Client: The target is a bacterial four helix bundle protein: MKVAESIFEYTKPLPKSEDYGLTSQIRRSALSVSANITEAFGRNSTKEKIHFYYISRGSAFETMSHLEYATRVGYISRKISKEIEANLSKIIQELNRLISAFRR

The starting nanobody, numbered sequentially along its chain, is: QVQLQESGGGLVQAGGSLRLSCTTSGRTSSILAVSWFRQAPGEEREFVGAIFQFTGSTYYADSVKGRFTISRDNAKNTFYLQMNSLKTEDTAVYYCAAPIDKRLSGATENIYWGQGTQVTVSS

Backbone model:
């Protein structure tokens, strides 16, 4: 959830022209990270858990892609982008550990 | 190889608070996360929330966000579920569970469960 909150705060000053573009897309992918972790914990089968952990990981990578775009066009500073990316990298590492544990 | 034991359940009035504990023992270094579930009679088991062992990041079901907080005390190998603003709908047996890194534990199971502790919220 911390990543999604940071994304919300740093996308507030974006131009209204991005409301249905970058702002919408990056906020959605950031929320999807935590939503899919929650979904995976709630599922009973190992196969379903792995599926939702993969979706969460994909959403984390998508958020990094949106951050790079936002940084290149000057919407978000490189410093802030790297802080958010570091948090996303930690989430990806934990997801990889869980996926590995459930795959045997 | 890893054991989990819940404690702290009981009877509490609506609006009240209760703190559950999940004490872990055995090969605790293999624990990847601790999660809390609850099950009311005749209902399916419901995810409540979880904490990742290495980052301390927490995740909550929508039904408990803002009311419940998960924390840990690594020195005591104990995880806590602080439940505030309790409602009669929170009445259930609460379980803690831990996904395990089998390479570190030698375990044959992917998830270990506690025995459960009853929480009853009266109006």
């Amino acid at each position: 959830m911390k990543v999604a909150e940071s994304i919300f705060e740093y996308t507030k000053p974006l131009p209204k022209s991005e409301d249905y573009g970058l702002t919408s897309q990056i906020r959605r992918s950031a929320l999807s990270v935590s939503a899919n972790i929650t979904e995976a914990f709630g599922r009973n089968s190992t196969k379903e858990k792995i599926h939702f952990y993969y979706i969460s990981r994909g959403s984390a990578f998508e958020t990094m892609s949106h951050l790079e775009y936002a940084t290149r066009v000057g919407y978000i500073s490189r410093k802030i982008s790297k802080e958010i990316e570091a948090n996303l990298s930690k989430i990806i590492q934990e997801l990889n550990r869980l996926i590995s544990a459930f795959r045997r | 190889q890893v054991q989990l034991q819940e404690s702290g359940g009981g009877l509490v009035q609506a609006g009240g608070s209760l703190r559950l504990s999940c004490t872990t023992s055995g090969r605790t270094s293999s624990i990847l996360a601790v999660s809390w579930f609850r099950q009311a009679p005749g209902e399916e088991r419901e995810f409540v929330g979880a904490i990742f062992q290495f980052t301390g990041s927490t995740y909550y079901a929508d039904s408990v966000k803002g009311r419940f907080t998960i924390s840990r005390d690594n020195a005591k190998n104990t995880f806590y579920l602080q439940m505030n603003s309790l409602k009669t709908e929170d009445t259930a047996v609460y379980y803690c569970a831990a996904p395990i890194d089998k390479r570190l534990s030698g375990a044959t199971e992917n998830i270990y469960w506690g025995q459960g502790t009853q929480v009853t919220v009266s109006s």

Consultant: All structures and binding changes here are computed predictions, not measurements.

Client: The binder's L32, in CDR1, rests against target R97 and L98. Does L32F make this a better binder?

Consultant: No, a worse one is predicted. The variant has no reliable placement, possibly because the ring is too bulky for this patch of helix. The starting design remains the parent, the best so far, on which each change is made.

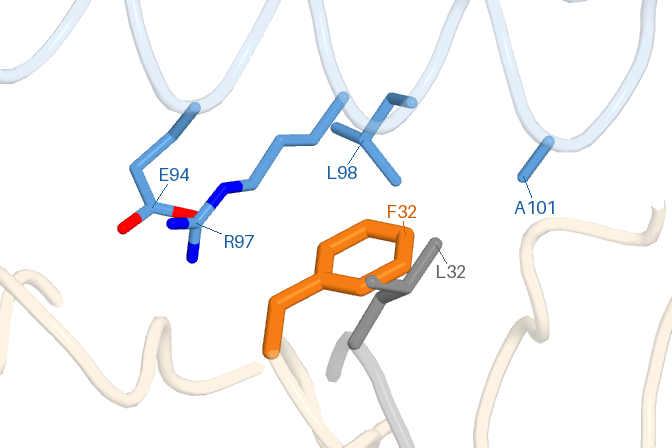
L32F beside target E94, R97, L98 and A101, with the old side chain gray, the new one orange and target residues blue. Each close-up shows one of several predicted models, with close polar atoms joined by dashes; the text follows the consensus of the predictions, so the two can differ.

Client: In CDR2, F52 contacts target I37, F41, E94 and L98. Should we expect F52K to improve the binder?

Consultant: No, expect a steep decline. The binding mode becomes uncertain. Lysine could in principle pair with target E94, but a charge probably costs too much among the otherwise hydrophobic neighbors.

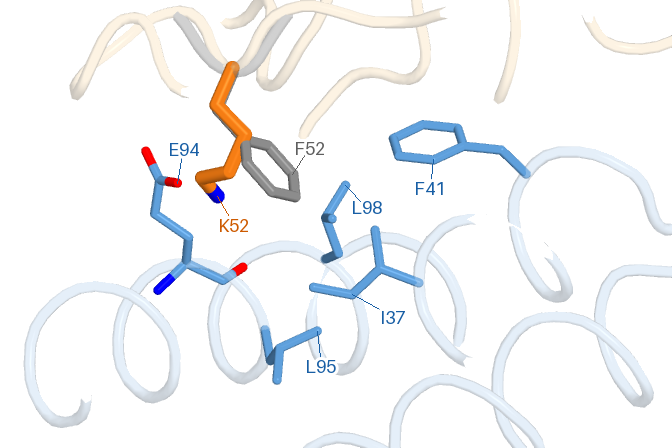
F52K laid onto the parent's pose, with target I37, F41, E94 and L98.

Client: I100, in CDR3, only grazes target A101. Would swapping the parent for the I100E variant improve our hit?

Consultant: No, a large setback is predicted, with no trustworthy pose. So faint an original contact doesn't explain the loss.

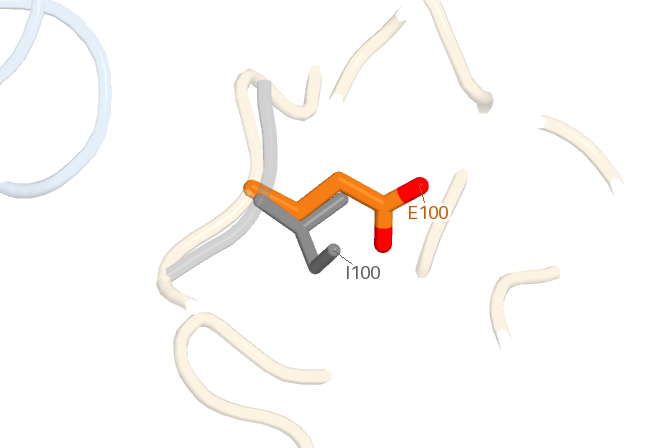
I100E, with no target residue near enough to be drawn.

Client: CDR1's S35 lies against target F41. Does the S35I variant bind less or more avidly than the parent?

Consultant: Far less avidly, by prediction. No convincing complex emerges, suggesting that the space beside the target's ring can't take a larger, branched side chain.

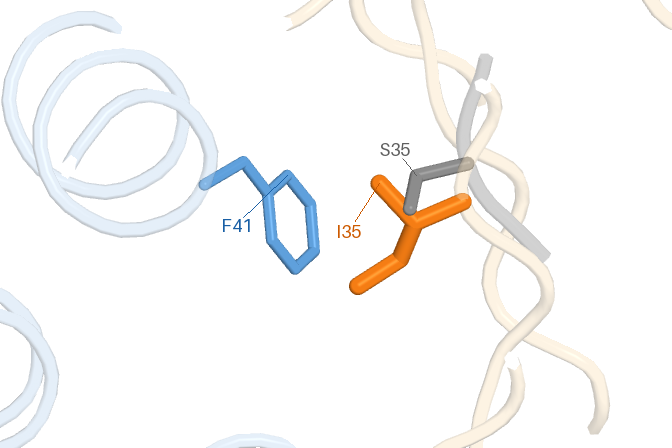
S35I next to target F41.

Client: Back at the binder's F52, against target I37, F41, E94 and L98, is F52W predicted to improve on the parent?

Consultant: No, it's a big step backward, and its contacts can't be assigned. Tryptophan keeps the aromatic character, so its extra size is the likely trouble.

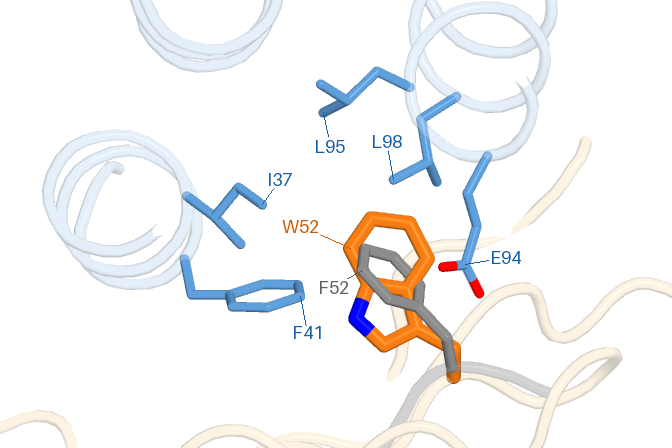
F52W among target I37, F41, E94, L95 and L98.

Client: Y59, in CDR2, leans on target S34 and I37. What happens to binding with Y59L?

Consultant: Predicted binding decreases, and the pose is left in doubt. Leucine may lack the reach and flat face that tyrosine lays along this helix.

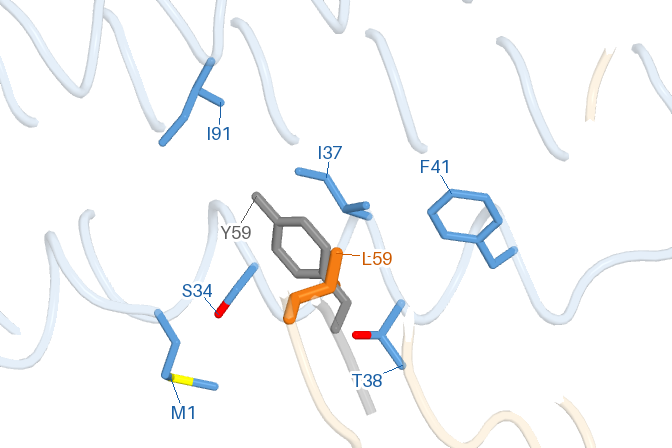
Y59L near target S34, I37, T38 and F41.

Client: CDR2's A50 touches target F41, while Y59 meets target S34 and I37. Does A50F+Y59L make a better binder?

Consultant: No, a far worse one in the predictions, with no dependable placement. The drop exceeds that of Y59L alone, which suggests that a ring at position 50 crowds target F41.

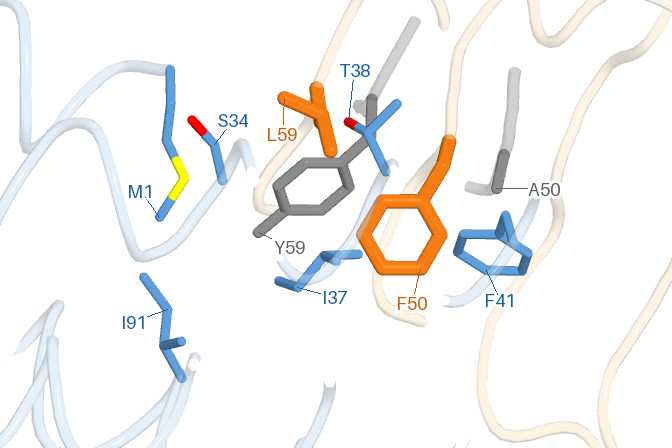
A50F+Y59L with target S34, I37, T38 and F41.

Client: In CDR2, F52 covers target I37, F41, E94 and L98, and F54 rests on target R97. If we introduce F52L+F54L, should we expect improvement?

Consultant: Yes, improvement is expected, and this becomes the parent. L52 keeps contact with target F41 and E94. L54 sits against target K90, Q93 and E94, with a backbone hydrogen bond to E94. Smaller hydrophobic side chains may let the loop settle closer to the helix, though neither change can be credited alone.

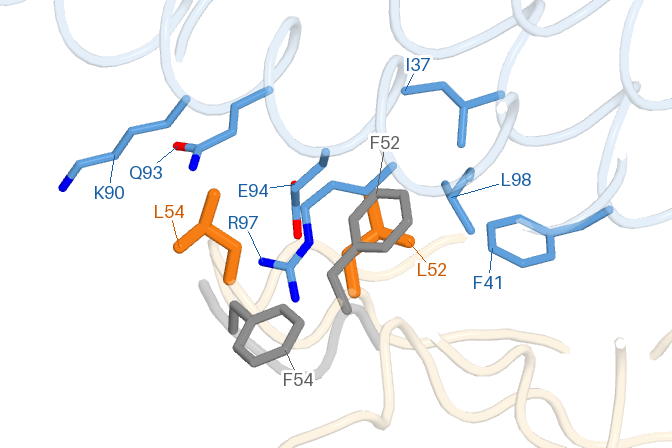
F52L+F54L facing target I37, F41, K90, Q93, E94, R97 and L98.

Client: The binder's Y59 lies on target S34 and I37. Would replacing the new parent with its Y59W variant improve our hit?

Consultant: No, it's a severe predicted setback, without a credible pose. Since leucine also loses here, the site seems to suit tyrosine's shape, or perhaps its hydroxyl, more than hydrophobic bulk as such.

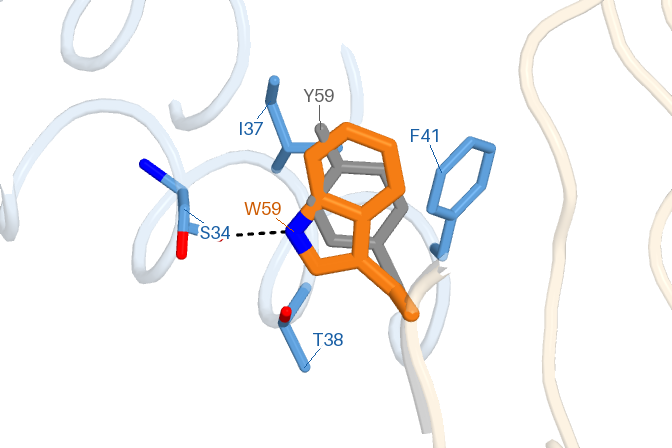
Y59W beside target S34, I37, T38 and F41.

Client: The binder's L54 contacts target K90, Q93 and E94, with that backbone hydrogen bond, and Y59 contacts target S34 and I37. Does L54Y+Y59K bind less or more avidly?

Consultant: Much less avidly, as modelled, and the interface is unresolved. Tyrosine might disturb the loop's fit, or lysine might sit poorly by target I37. The effects can't be separated.

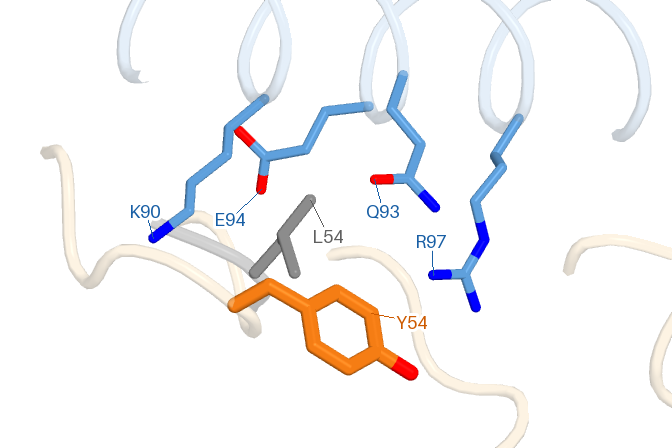
L54Y laid onto the parent's pose, with target K90, Q93, E94 and R97.

Client: CDR1's A33 touches target F41, and CDR3's I100 just brushes target A101. Is A33L+I100W predicted to be an improvement?

Consultant: No, a long step backward, with no clear binding mode. Both changes add bulk. Crowding at target F41 is plausible, but position 100 is also sensitive on its own, so either could be responsible.

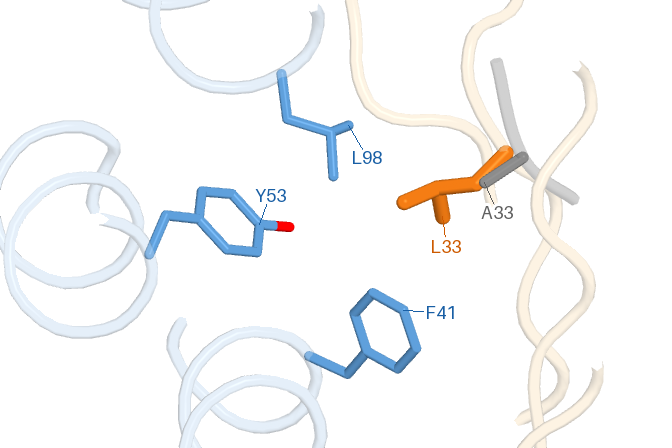
A33L near target F41, Y53 and L98.

Client: Suppose I introduce A50K, where the binder's alanine meets target F41. What happens to binding?

Consultant: Computed binding falls sharply, and the variant can't be placed with confidence. A long, charged side chain probably fits badly where a methyl group sits against an aromatic ring.

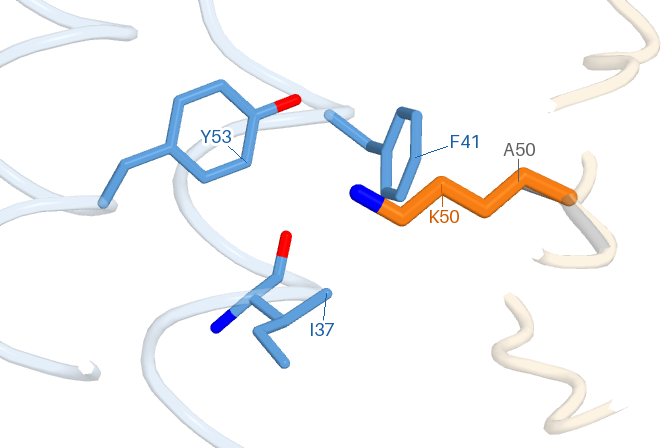
A50K laid onto the parent's pose, with target I37, F41 and Y53.

Client: In the parent, CDR3's N110 only skims target A101 and F102. Does N110A make a better binder?

Consultant: Yes, it's predicted to, and the change is carried forward. A110 packs against target F102. A small nonpolar group likely suits that ring better than a polar amide, which is costly to strip of water.

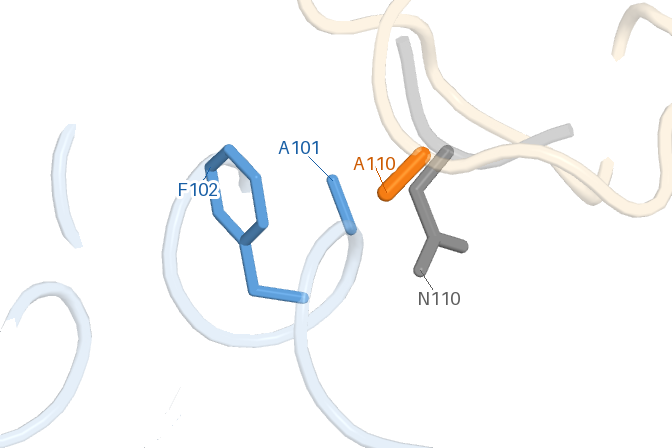
N110A beside target A101 and F102.

Client: The binder's L32 rests on target R97 and L98, while L54 meets target Q93 and E94 and keeps its backbone hydrogen bond. Should we expect L32M+L54T to help?

Consultant: No, expect a large decline, with no reliable contacts to inspect. Methionine is more flexible and threonine shorter and more polar, so either may lose the fit that leucine provides.

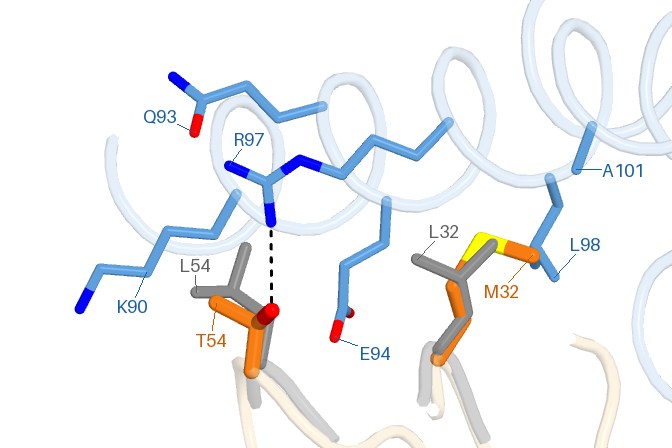
L32M+L54T with target K90, Q93, E94, R97, L98 and A101.

Client: P99, in CDR3, sits against target L98 and F102. Would trading the parent for the P99S variant improve our hit?

Consultant: No, a setback is predicted. S99 makes only glancing contact with target F41, L98 and F102. Serine is probably too small and polar for this hydrophobic patch.

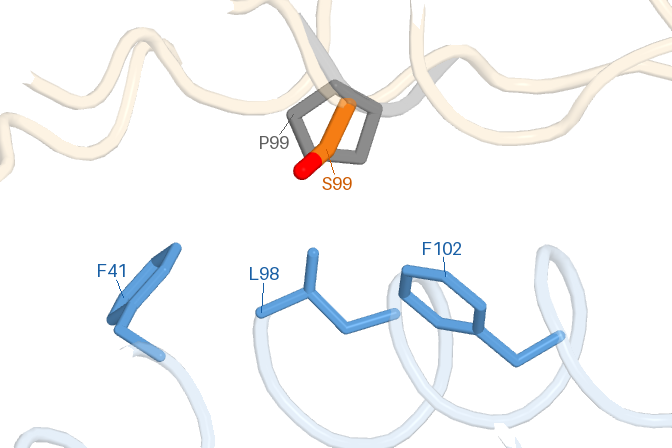
P99S near target F41, L98 and F102.

Client: At that same proline, on target L98 and F102, does P99V bind less or more avidly than the parent?

Consultant: More avidly, by prediction, so it becomes the parent. V99 packs against the same target residues. The contacts alone don't explain the gain, but valine's branched hydrocarbon may fill the space more snugly than proline or serine.

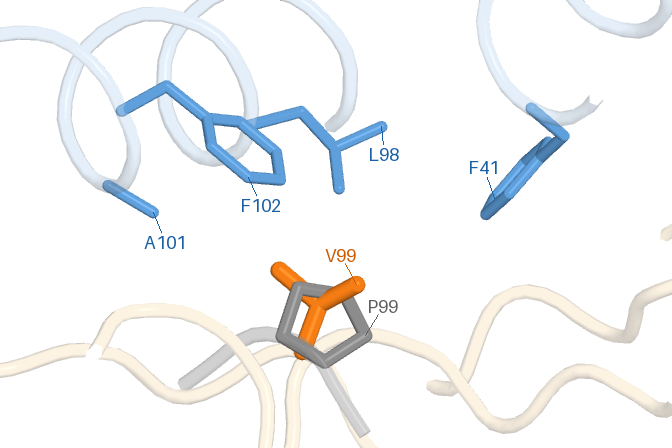
P99V among target F41, L98, A101 and F102.

Client: CDR3's I111 contacts target F102. Is I111F predicted to improve on this parent?

Consultant: No, it's a step backward. F111 still meets target F102, but the binder's L32 loses its packing with target L98, as does S35 with target F41. The larger ring may nudge the binder out of position.

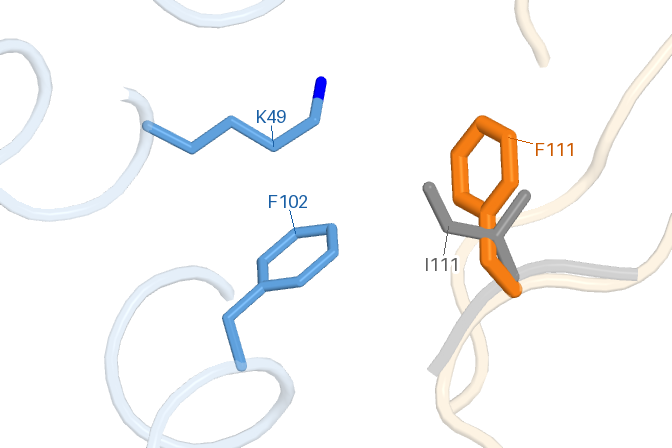
I111F beside target K49 and F102.

Client: The binder's K102, in CDR3, hydrogen-bonds to the backbone of target A101 and R104. What happens to binding if I introduce K102R?

Consultant: Predicted binding stays about the same, and the parent is kept. R102 bonds to the backbone of target A101 and R103. Either long, positive side chain seems able to reach the carbonyls at the helix's end.

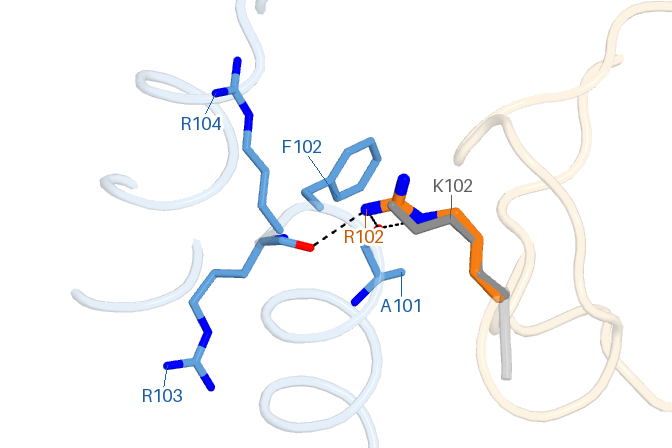
K102R with target A101, F102, R103 and R104.

Client: Which design ranks best overall?

Consultant: The one carrying F52L+F54L+P99V+N110A. It's predicted to bind far better than the start, with moderate confidence in the modelled interface. Its sequence is: QVQLQESGGGLVQAGGSLRLSCTTSGRTSSILAVSWFRQAPGEEREFVGAILQLTGSTYYADSVKGRFTISRDNAKNTFYLQMNSLKTEDTAVYYCAAVIDKRLSGATEAIYWGQGTQVTVSS

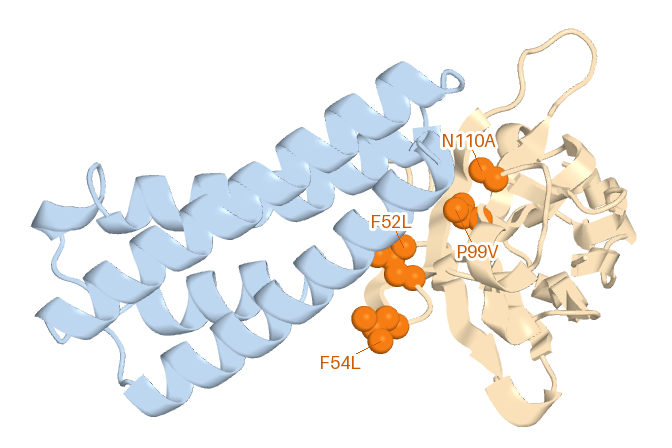
The whole final complex, with the target pale blue, the binder pale orange and side chains that differ from the start as orange spheres.

Client: What does this target want from a binder?

Consultant: The predictions favor closely fitted, mostly nonpolar packing around target F41, L98 and F102. The binder's small A33, S35 and A50 surround target F41, together with L52 and framework F47. Its L32, L52 and V99 cover target L98, while V99, A110 and I111 meet target F102.

At the edges, they favor the binder's Y59 against target S34 and I37, and the leucine pair at 52 and 54, with L54 and T55 hydrogen-bonding to target E94. Either lysine or arginine serves at binder position 102.

On the binder, they argue against lysine at 50 or 52, glutamate at 100, serine at 99, and added bulk at 32, 35, 52, 59 or 111. No new aromatic ring comes with a predicted gain, so compact side chains that fit the available space are the favored choice.